Minibinder mutations against a resolvase HTH domain-containing protein

The binder, a 65-residue miniprotein, covers a mostly helical surface and adjoining loops of a resolvase HTH domain-containing protein from Actinomycetes. All structures and effects on binding here are a model's predictions, plausible estimates rather than measurements.

Target sequence: MDKDALIAKIVSRGRDENGHIRSEAVYELLSIDGMNVVKVAKEFGVSRAAIYKHTKNRKEVLPQNLKSEIMRLSPWRDVEPEHAKAGQRAYIAHHIEYVLSGFKKLEDWKMSRLRYFYRELGDPQDKVLTYDRNEPPNQWSSTGGWKYVDREESDGDLILRTSDELTEEQKRVYVRPVNWASI

Starting binder: MSAVEKLINYIGKDMSDEDFEVFLDNALKELDLDADELTEDEREELRDAYDDYLDWFELWAEMNQ

Backbone model:
Amino acid sequence: MDKDALIAKIVSRGRDENGHIRSEAVYELLSIDGMNVVKVAKEFGVSRAAIYKHTKNRKEVLPQNLKSEIMRLSPWRDVEPEHAKAGQRAYIAHHIEYVLSGFKKLEDWKMSRLRYFYRELGDPQDKVLTYDRNEPPNQWSSTGGWKYVDREESDGDLILRTSDELTEEQKRVYVRPVNWASI
Amino acid sequence: MSAVEKLINYIGKDMSDEDFEVFLDNALKELDLDADELTEDEREELRDAYDDYLDWFELWAEMNQ
């Protein structure tokens, strides 16, 4: 995907259901070489001040707090012991880390795991990750519980589906970056 | 997908908590790969990924309490 197409796609998905600019879309745009606040503002048709609000209010996560922030943002609090150590949980943790970093490149092995996870979601995205304690062993989990199911319109841009009530922060975070295929 | 990428993406598929060397031997067998397909740098990359995965076990257990 060329740079202009990438920018346009991020912008097209860059507002929430209320029309407010998602901070994570701003961060994703700023992660592109040559992008800055002025250009991001132009793309959204807003003032520089509107974009600065997102960058100035960004919560900085210190390295020692990273895992606790990932845990705070992670879904599925009630997982059976036999399903608890699944690699699928680690994919979500790596995704959250990537978003929290502002889409800065992580270690090569984390990027490889993210590419693998993002591929499972399809191109264009047609799957979401789910957990169901009654799900039998399958191709994604030898102990069961975890699987990818067909995306429904009600999922929107979310990478997962859960019966848990998601916070607004979680809804913003659980979105696959547009440039996932090139990471 | 390279051999090291296949191994990295195999981590956690069978819920293993074995030592890295035991994990690697089992994963190579399961994926029909030869240890000679990994460079020393790739082997160390895989170890880092596996150690990180094992660290998550402790944190996940705390989350489920």
């Amino acid at each position: 995907m060329d740079k202009d197409a990438l920018i346009a796609k991020i912008v097209s998905r860059g507002r929430d259901e209320n029309g407010h600019i998602r901070s994570e879309a701003v961060y994703e745009l700023l992660s592109i070489d040559g992008m800055n606040v002025v250009k991001v503002a132009k793309e959204f048709g807003v003032s520089r001040a509107a974009i600065y609000k997102h960058t100035k209010n960004r919560k900085e996560v210190l390295p020692q707090n990273l895992k606790s922030e990932i845990m705070r943002l992670s879904p599925w609090r009630d997982v059976e012991p036999e399903h608890a150590k699944a690699g699928q949980r680690a994919y979500i943790a790596h995704h959250i880390e990537y978003v929290l970093s502002g889409f800065k490149k992580l270690e090569d092995w984390k990027m490889s795991r993210l590419r693998y996870f993002y591929r499972e979601l399809g191109d264009p995205q047609d799957k979401v990750l789910t957990y169901d304690r009654n799900e039998p062993p399958n191709q994604w989990s030898s102990t069961g519980g975890w699987k990818y199911v067909d995306r429904e319109e009600s999922d929107g841009d979310l990478i997962l589906r859960t019966s848990d009530e998601l916070t607004e922060e979680q809804k913003r975070v659980y979105v696959r970056p547009v440039n996932w295929a090139s990471i | 997908m390279s051999a090291v990428e296949k191994l990295i993406n195999y981590i956690g598929k069978d819920m293993s908590d074995e030592d890295f060397e035991v994990f690697l031997d089992n994963a190579l067998k399961e994926l029909d790969l030869d240890a000679d397909e990994l460079t020393e740098d790739e082997r160390e990359e895989l170890r880092d990924a596996y150690d990180d995965y094992l660290d998550w076990f402790e944190l996940w257990a705390e989350m489920n309490q």

At the start, binder helix 1 lies against target Trp109, Arg113 and Tyr116, and the following loop reaches target Lys85, Gly87 and Ser142. Helix 3 runs from target Trp109 past Lys67 and Met71 to Arg89. Each design makes one mutation in the incumbent, the best binder so far.

Design 1. Lys13→Arg changes a binder loop residue that hydrogen-bonds through its backbone to target Ser142. The modeled complex suggests that binding is about the same as the incumbent's. Arginine keeps those bonds, which probably depend little on which long, basic side chain is present. The starting design remains the incumbent.

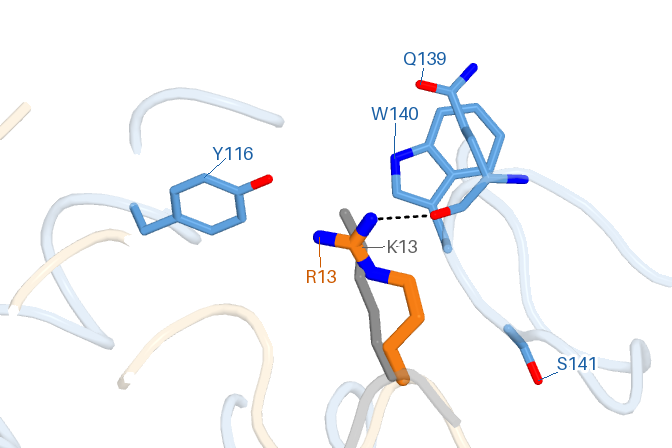
Lys13→Arg near target Tyr116, Gln139, Trp140 and Ser141, with the old side chain gray, the new one orange and target residues blue. In every panel, a dashed line is a polar contact in that particular model; the discussion ignores those that don't recur across predictions.

Design 2. Ile8→Asp replaces a helix 1 residue that rests against target Trp109 and Arg113, its backbone hydrogen-bonding to the latter. With this mutation in place, the binder is predicted to bind far more loosely. The model cannot place it reliably on the target. Burying a carboxylate where a hydrophobic side chain sat is probably costly, even beside an arginine. Ile8 stays.

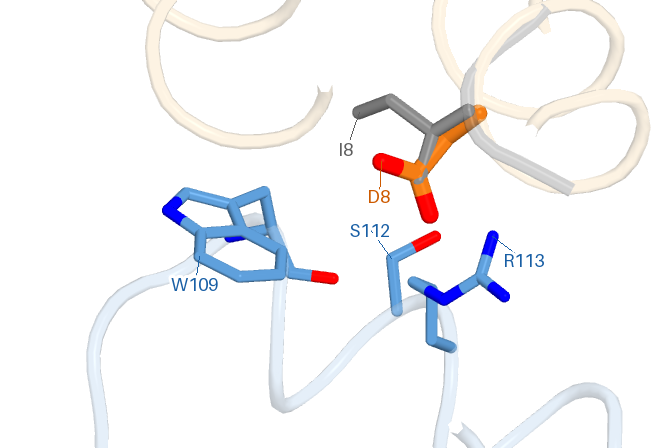
Ile8→Asp, laid onto the incumbent's pose, with target Trp109, Ser112 and Arg113.

Design 3. Val4→Trp enlarges a helix 1 residue that has no consistent contact with the target. For this variant, predicted affinity rises relative to the incumbent. The indole lies against target Trp109 and Ser112, apparently covering surface that valine is too short to reach. Binder Asn9 also gains a hydrogen bond to target Tyr91, and binder Tyr53 settles against target Lys85. This design becomes the incumbent.

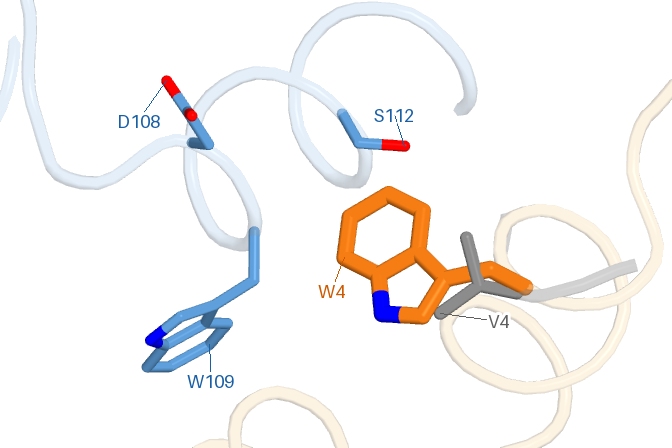
Val4→Trp with target Asp108, Trp109 and Ser112.

Design 4. Tyr53→Gln removes a helix 3 ring that leans on target Lys85 and hydrogen-bonds to its backbone. Set against the incumbent, the variant is expected to bind more weakly. Glutamine bonds to target Arg113 instead, and binder Met15 loses its hold on target His83, Lys85 and Ala86. Tyrosine may help seat this whole target loop against the binder, and it is retained.

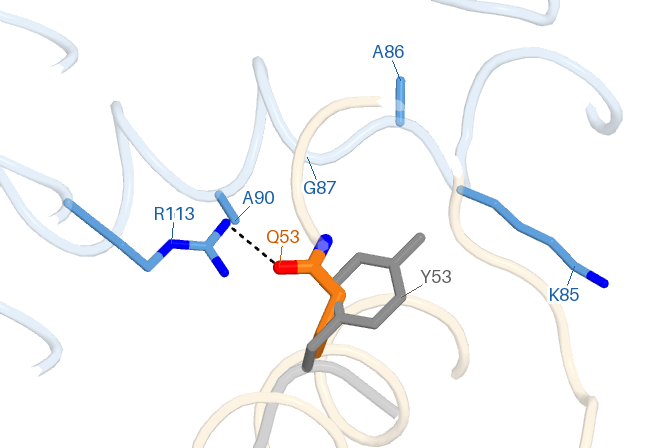
Tyr53→Gln with target Lys85, Ala86, Gly87, Ala90 and Arg113.

Design 5. Ala49→Val adds two methyl groups to a helix 3 residue touching target Trp109. Predicted binding is greatly diminished by it. Valine still meets Trp109, but contacts shift around it: the binder gains hydrogen bonds to target Arg113, while its Trp4, Ile8 and Asn9 lose contacts with target Ser112, Arg113 and Tyr91, respectively. The space seems too tight for a larger side chain, and Ala49 stays.

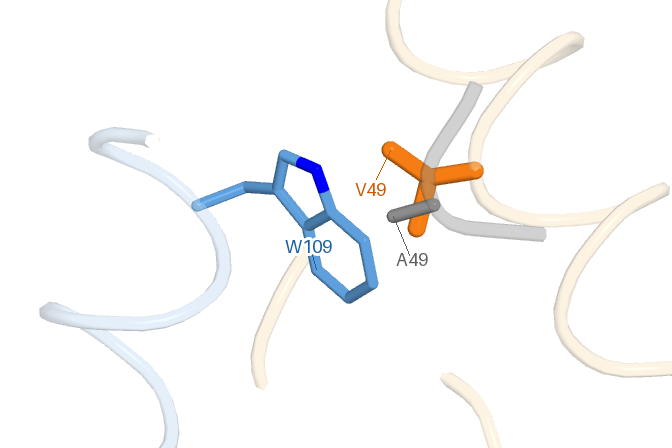
Ala49→Val with target Trp109.

Design 6. Tyr53→Asp puts a negative charge in place of the ring that contacts target Lys85 and its backbone. The result is a predicted loss of affinity. Aspartate forms a salt bridge with target Arg113 but leaves Lys85, and binder Ile8, Lys13 and Met15 each give up a contact. As with glutamine, a polar link to Arg113 apparently cannot replace what tyrosine provides. The incumbent is unchanged.

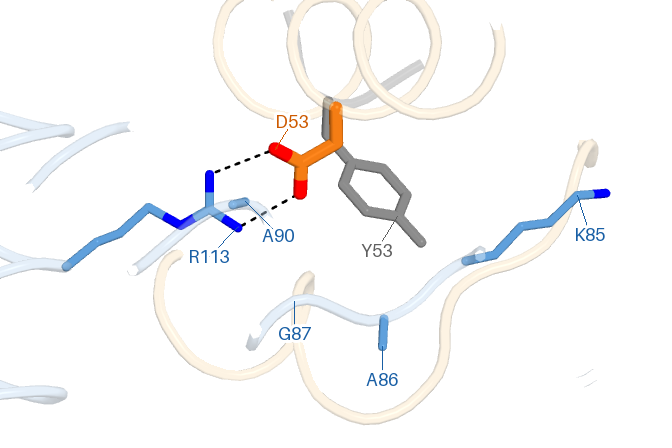
Tyr53→Asp with target Lys85, Ala86, Gly87, Ala90 and Arg113.

Design 7. Met15→Ser shortens a binder loop residue that spans target His83, Lys85 and Ala86. The modeled complex suggests that the mutation loosens binding. Serine reaches only Lys85, so methionine's long, flexible, nonpolar side chain is likely useful for covering this stretch. Met15 is kept.

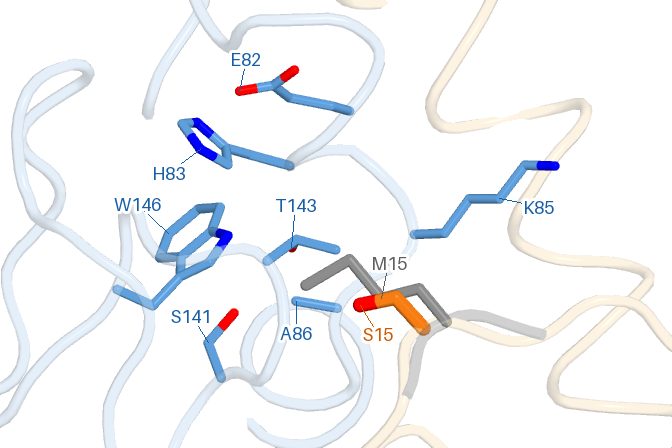
Met15→Ser with target residues including His83, Lys85 and Ala86.

Design 8. Glu45→Trp replaces a helix 3 residue that touches target Trp109 and hydrogen-bonds to its backbone, while sitting near the like charge of target Asp108. Carrying this mutation, the binder is predicted to hold the target far more loosely. The new ring only grazes Asp108 and Trp109. Binder Trp4 gains a hydrogen bond to target Ser112, and binder Met63 leaves target Ser74. Any relief of charge repulsion seems outweighed by a bulky ring that fits poorly. The incumbent stands.

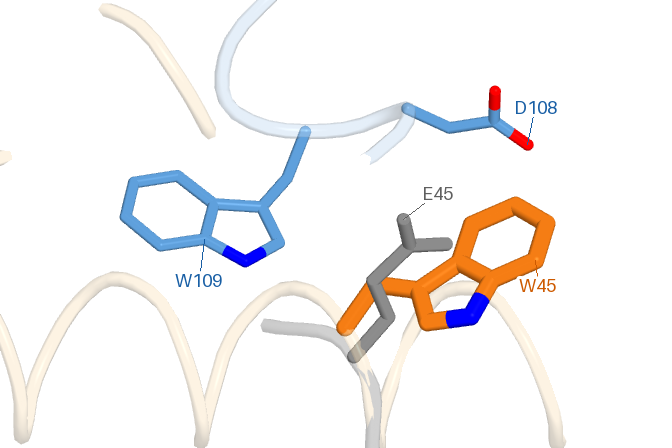
Glu45→Trp with target Asp108 and Trp109.

Design 9. Asn9→Gln lengthens a helix 1 amide that hydrogen-bonds to target Tyr91 and rests on target Tyr116. Predicted affinity falls relative to the incumbent. Glutamine keeps Tyr116, touches target Arg113 and bonds to the side chain and backbone of target Ser112, but gives up Tyr91. The shorter amide may suit the geometry better, though the contacts alone do not explain the decline. Asn9 stays.

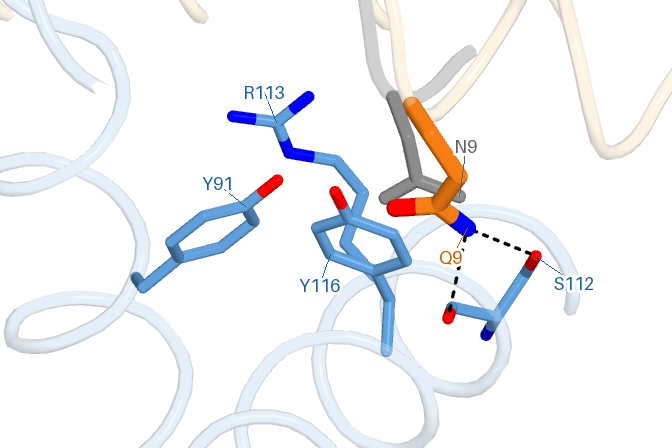
Asn9→Gln with target Tyr91, Ser112, Arg113 and Tyr116.

Design 10. Trp56→Ala removes a helix 3 indole nestled among target Lys67, Ile70, Met71 and Ala93. Compared with the incumbent, the variant is expected to bind much more weakly. Alanine makes no lasting contact with the target, and binder Met63 loses target Arg77. The tryptophan probably anchors helix 3 by filling this largely nonpolar patch, and it is retained.

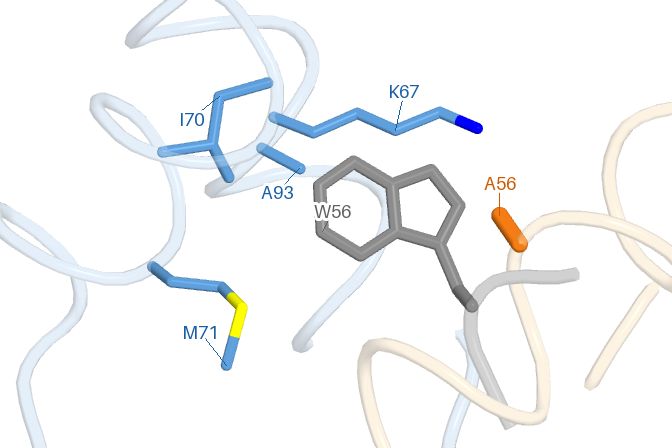
Trp56→Ala with target Lys67, Ile70, Met71 and Ala93.

Design 11. Trp60→Phe puts a smaller ring on helix 3 where tryptophan meets target Lys85, Arg89 and Ala90. Modeled binding is essentially unaffected by it. Phenylalanine loses Lys85 but keeps Arg89 and Ala90, suggesting that a single ring covers the part that matters. The incumbent keeps Trp60.

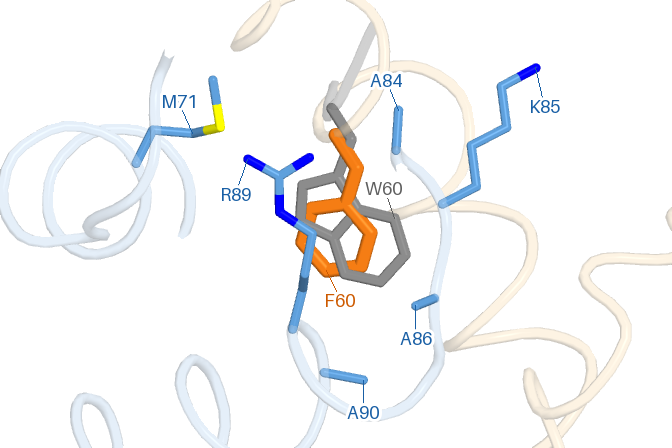
Trp60→Phe with target residues including Lys85, Arg89 and Ala90.

Design 12. Asp52→Ala removes a helix 3 carboxylate lying against target Trp109. The prediction is a loss of affinity. Alanine still touches Trp109, but binder Tyr53 stops leaning on target Lys85, binder Met63 leaves target Ser74, and helix 1 picks up contacts. Binder Asp52 forms a salt bridge with target Lys67 in the starting design, so its charge may still help, although the incumbent lacks that bridge. Asp52 stays.

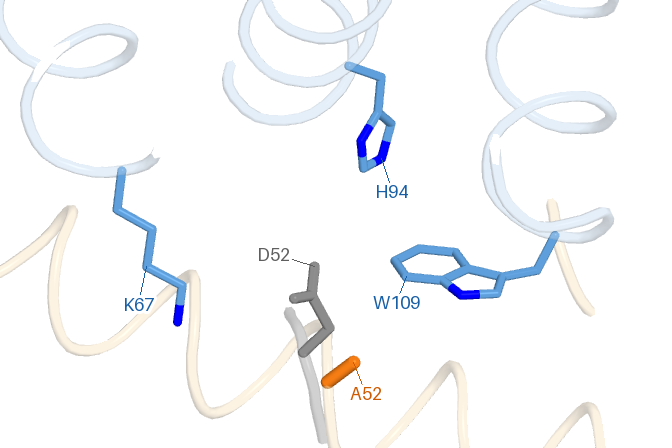
Asp52→Ala with target Lys67, His94 and Trp109.

Design 13. Ala49→Leu puts a longer hydrophobic side chain where the binder's methyl group meets target Trp109. The modeled complex suggests that binding loosens sharply, and no dependable binding arrangement emerges. Together with valine, this points to a snug site where extra bulk crowds Trp109. The incumbent is unchanged.

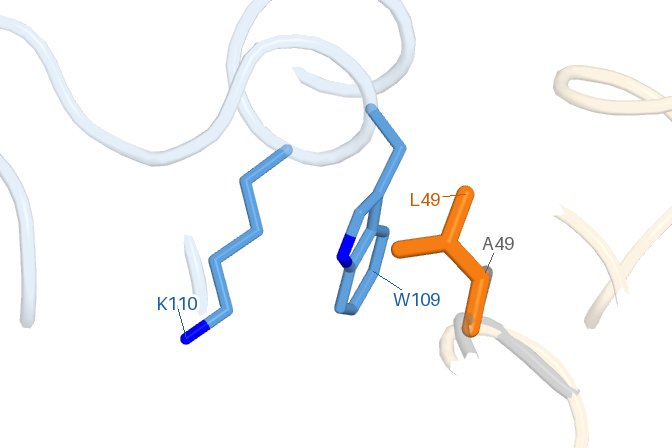
Ala49→Leu, laid onto the incumbent's pose, with target Trp109 and Lys110.

Design 14. Glu45→Phe replaces the binder carboxylate that bonds to the backbone of target Trp109 and lies near target Asp108. With this mutation, the binder is expected to bind far more loosely. Its position on the target becomes uncertain. Like tryptophan, phenylalanine is probably too bulky and nonpolar for a site beside an acid and exposed backbone. It is not carried forward.

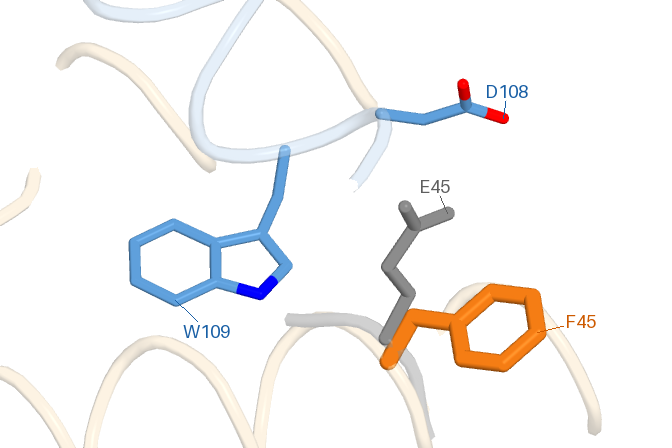
Glu45→Phe with target Asp108 and Trp109.

Design 15. Leu59→Thr places a smaller, polar residue where helix 3 rests on target Lys67 and Met71. Predicted affinity stays about level with the incumbent's. Threonine keeps both neighbors and hydrogen-bonds to Lys67, as does the backbone of binder Asp55, while binder Trp4 loses target Ser112. These gains and losses may roughly cancel. Leu59 remains.

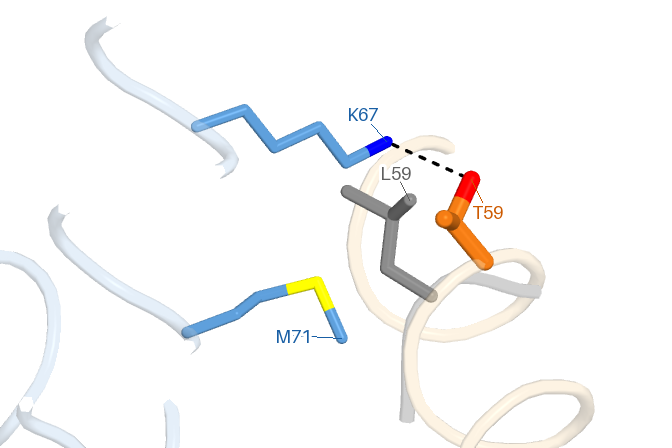
Leu59→Thr with target Lys67 and Met71.

Design 16. Glu45→Gln swaps an acid for an amide where the binder touches target Trp109, bonds to its backbone and approaches target Asp108. Against the incumbent, the variant is predicted to bind much more tightly. Glutamine only brushes these residues. Binder Trp4 gains a hydrogen bond to target Ser112, but it does so with Glu45→Trp too, so that bond is unlikely to explain the gain. More plausibly, glutamine removes the repulsion from Asp108 while staying polar and slim, unlike either aromatic. This design becomes the incumbent.

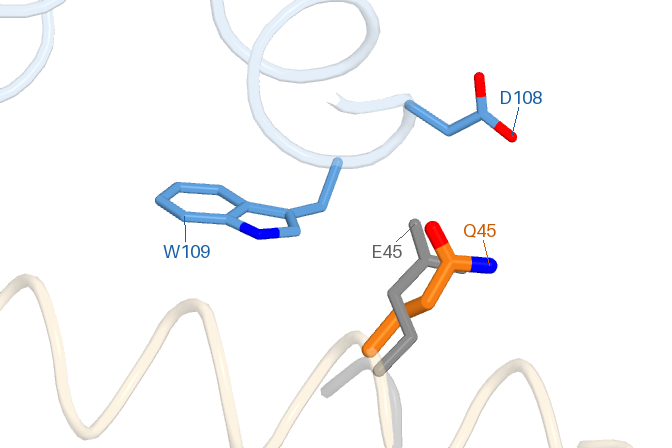
Glu45→Gln with target Asp108 and Trp109.

The best design overall carries Val4→Trp and Glu45→Gln. It is predicted to bind far better than the starting design, and its interface is modeled with confidence.

Final binder: MSAWEKLINYIGKDMSDEDFEVFLDNALKELDLDADELTEDEREQLRDAYDDYLDWFELWAEMNQ

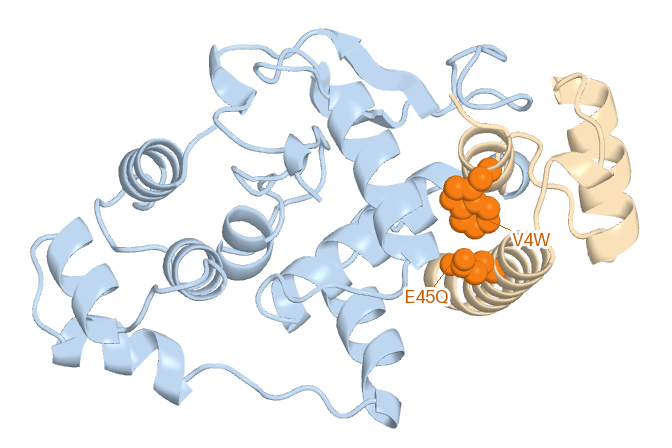
The final complex, with the target pale blue, the binder pale orange and the side chains that differ from the start as orange spheres.

The predictions favor a binder that fits closely around target Trp109 and Arg113, with a large aromatic at binder position 4, hydrophobic isoleucine at 8, small alanine at 49 and aspartate at 52. Beside target Asp108, they favor a neutral, polar glutamine at binder position 45. Binder Trp56 appears to be the main anchor on target Ile70, Met71 and Ala93. Binder Tyr53 and Met15 are preferred along the target's Lys85 loop, and binder Asn9 beside target Tyr91. There is some latitude at binder positions 13 (lysine or arginine), 59 (leucine or threonine) and 60 (tryptophan or phenylalanine).

On the binder, the predictions argue against an acid at 8, an acid or aromatic at 45, added bulk at 49, and shortened side chains at 15, 52 or 56. They also disfavor trading the contacts of Tyr53 or Asn9 for new polar ones with target Arg113 or Ser112.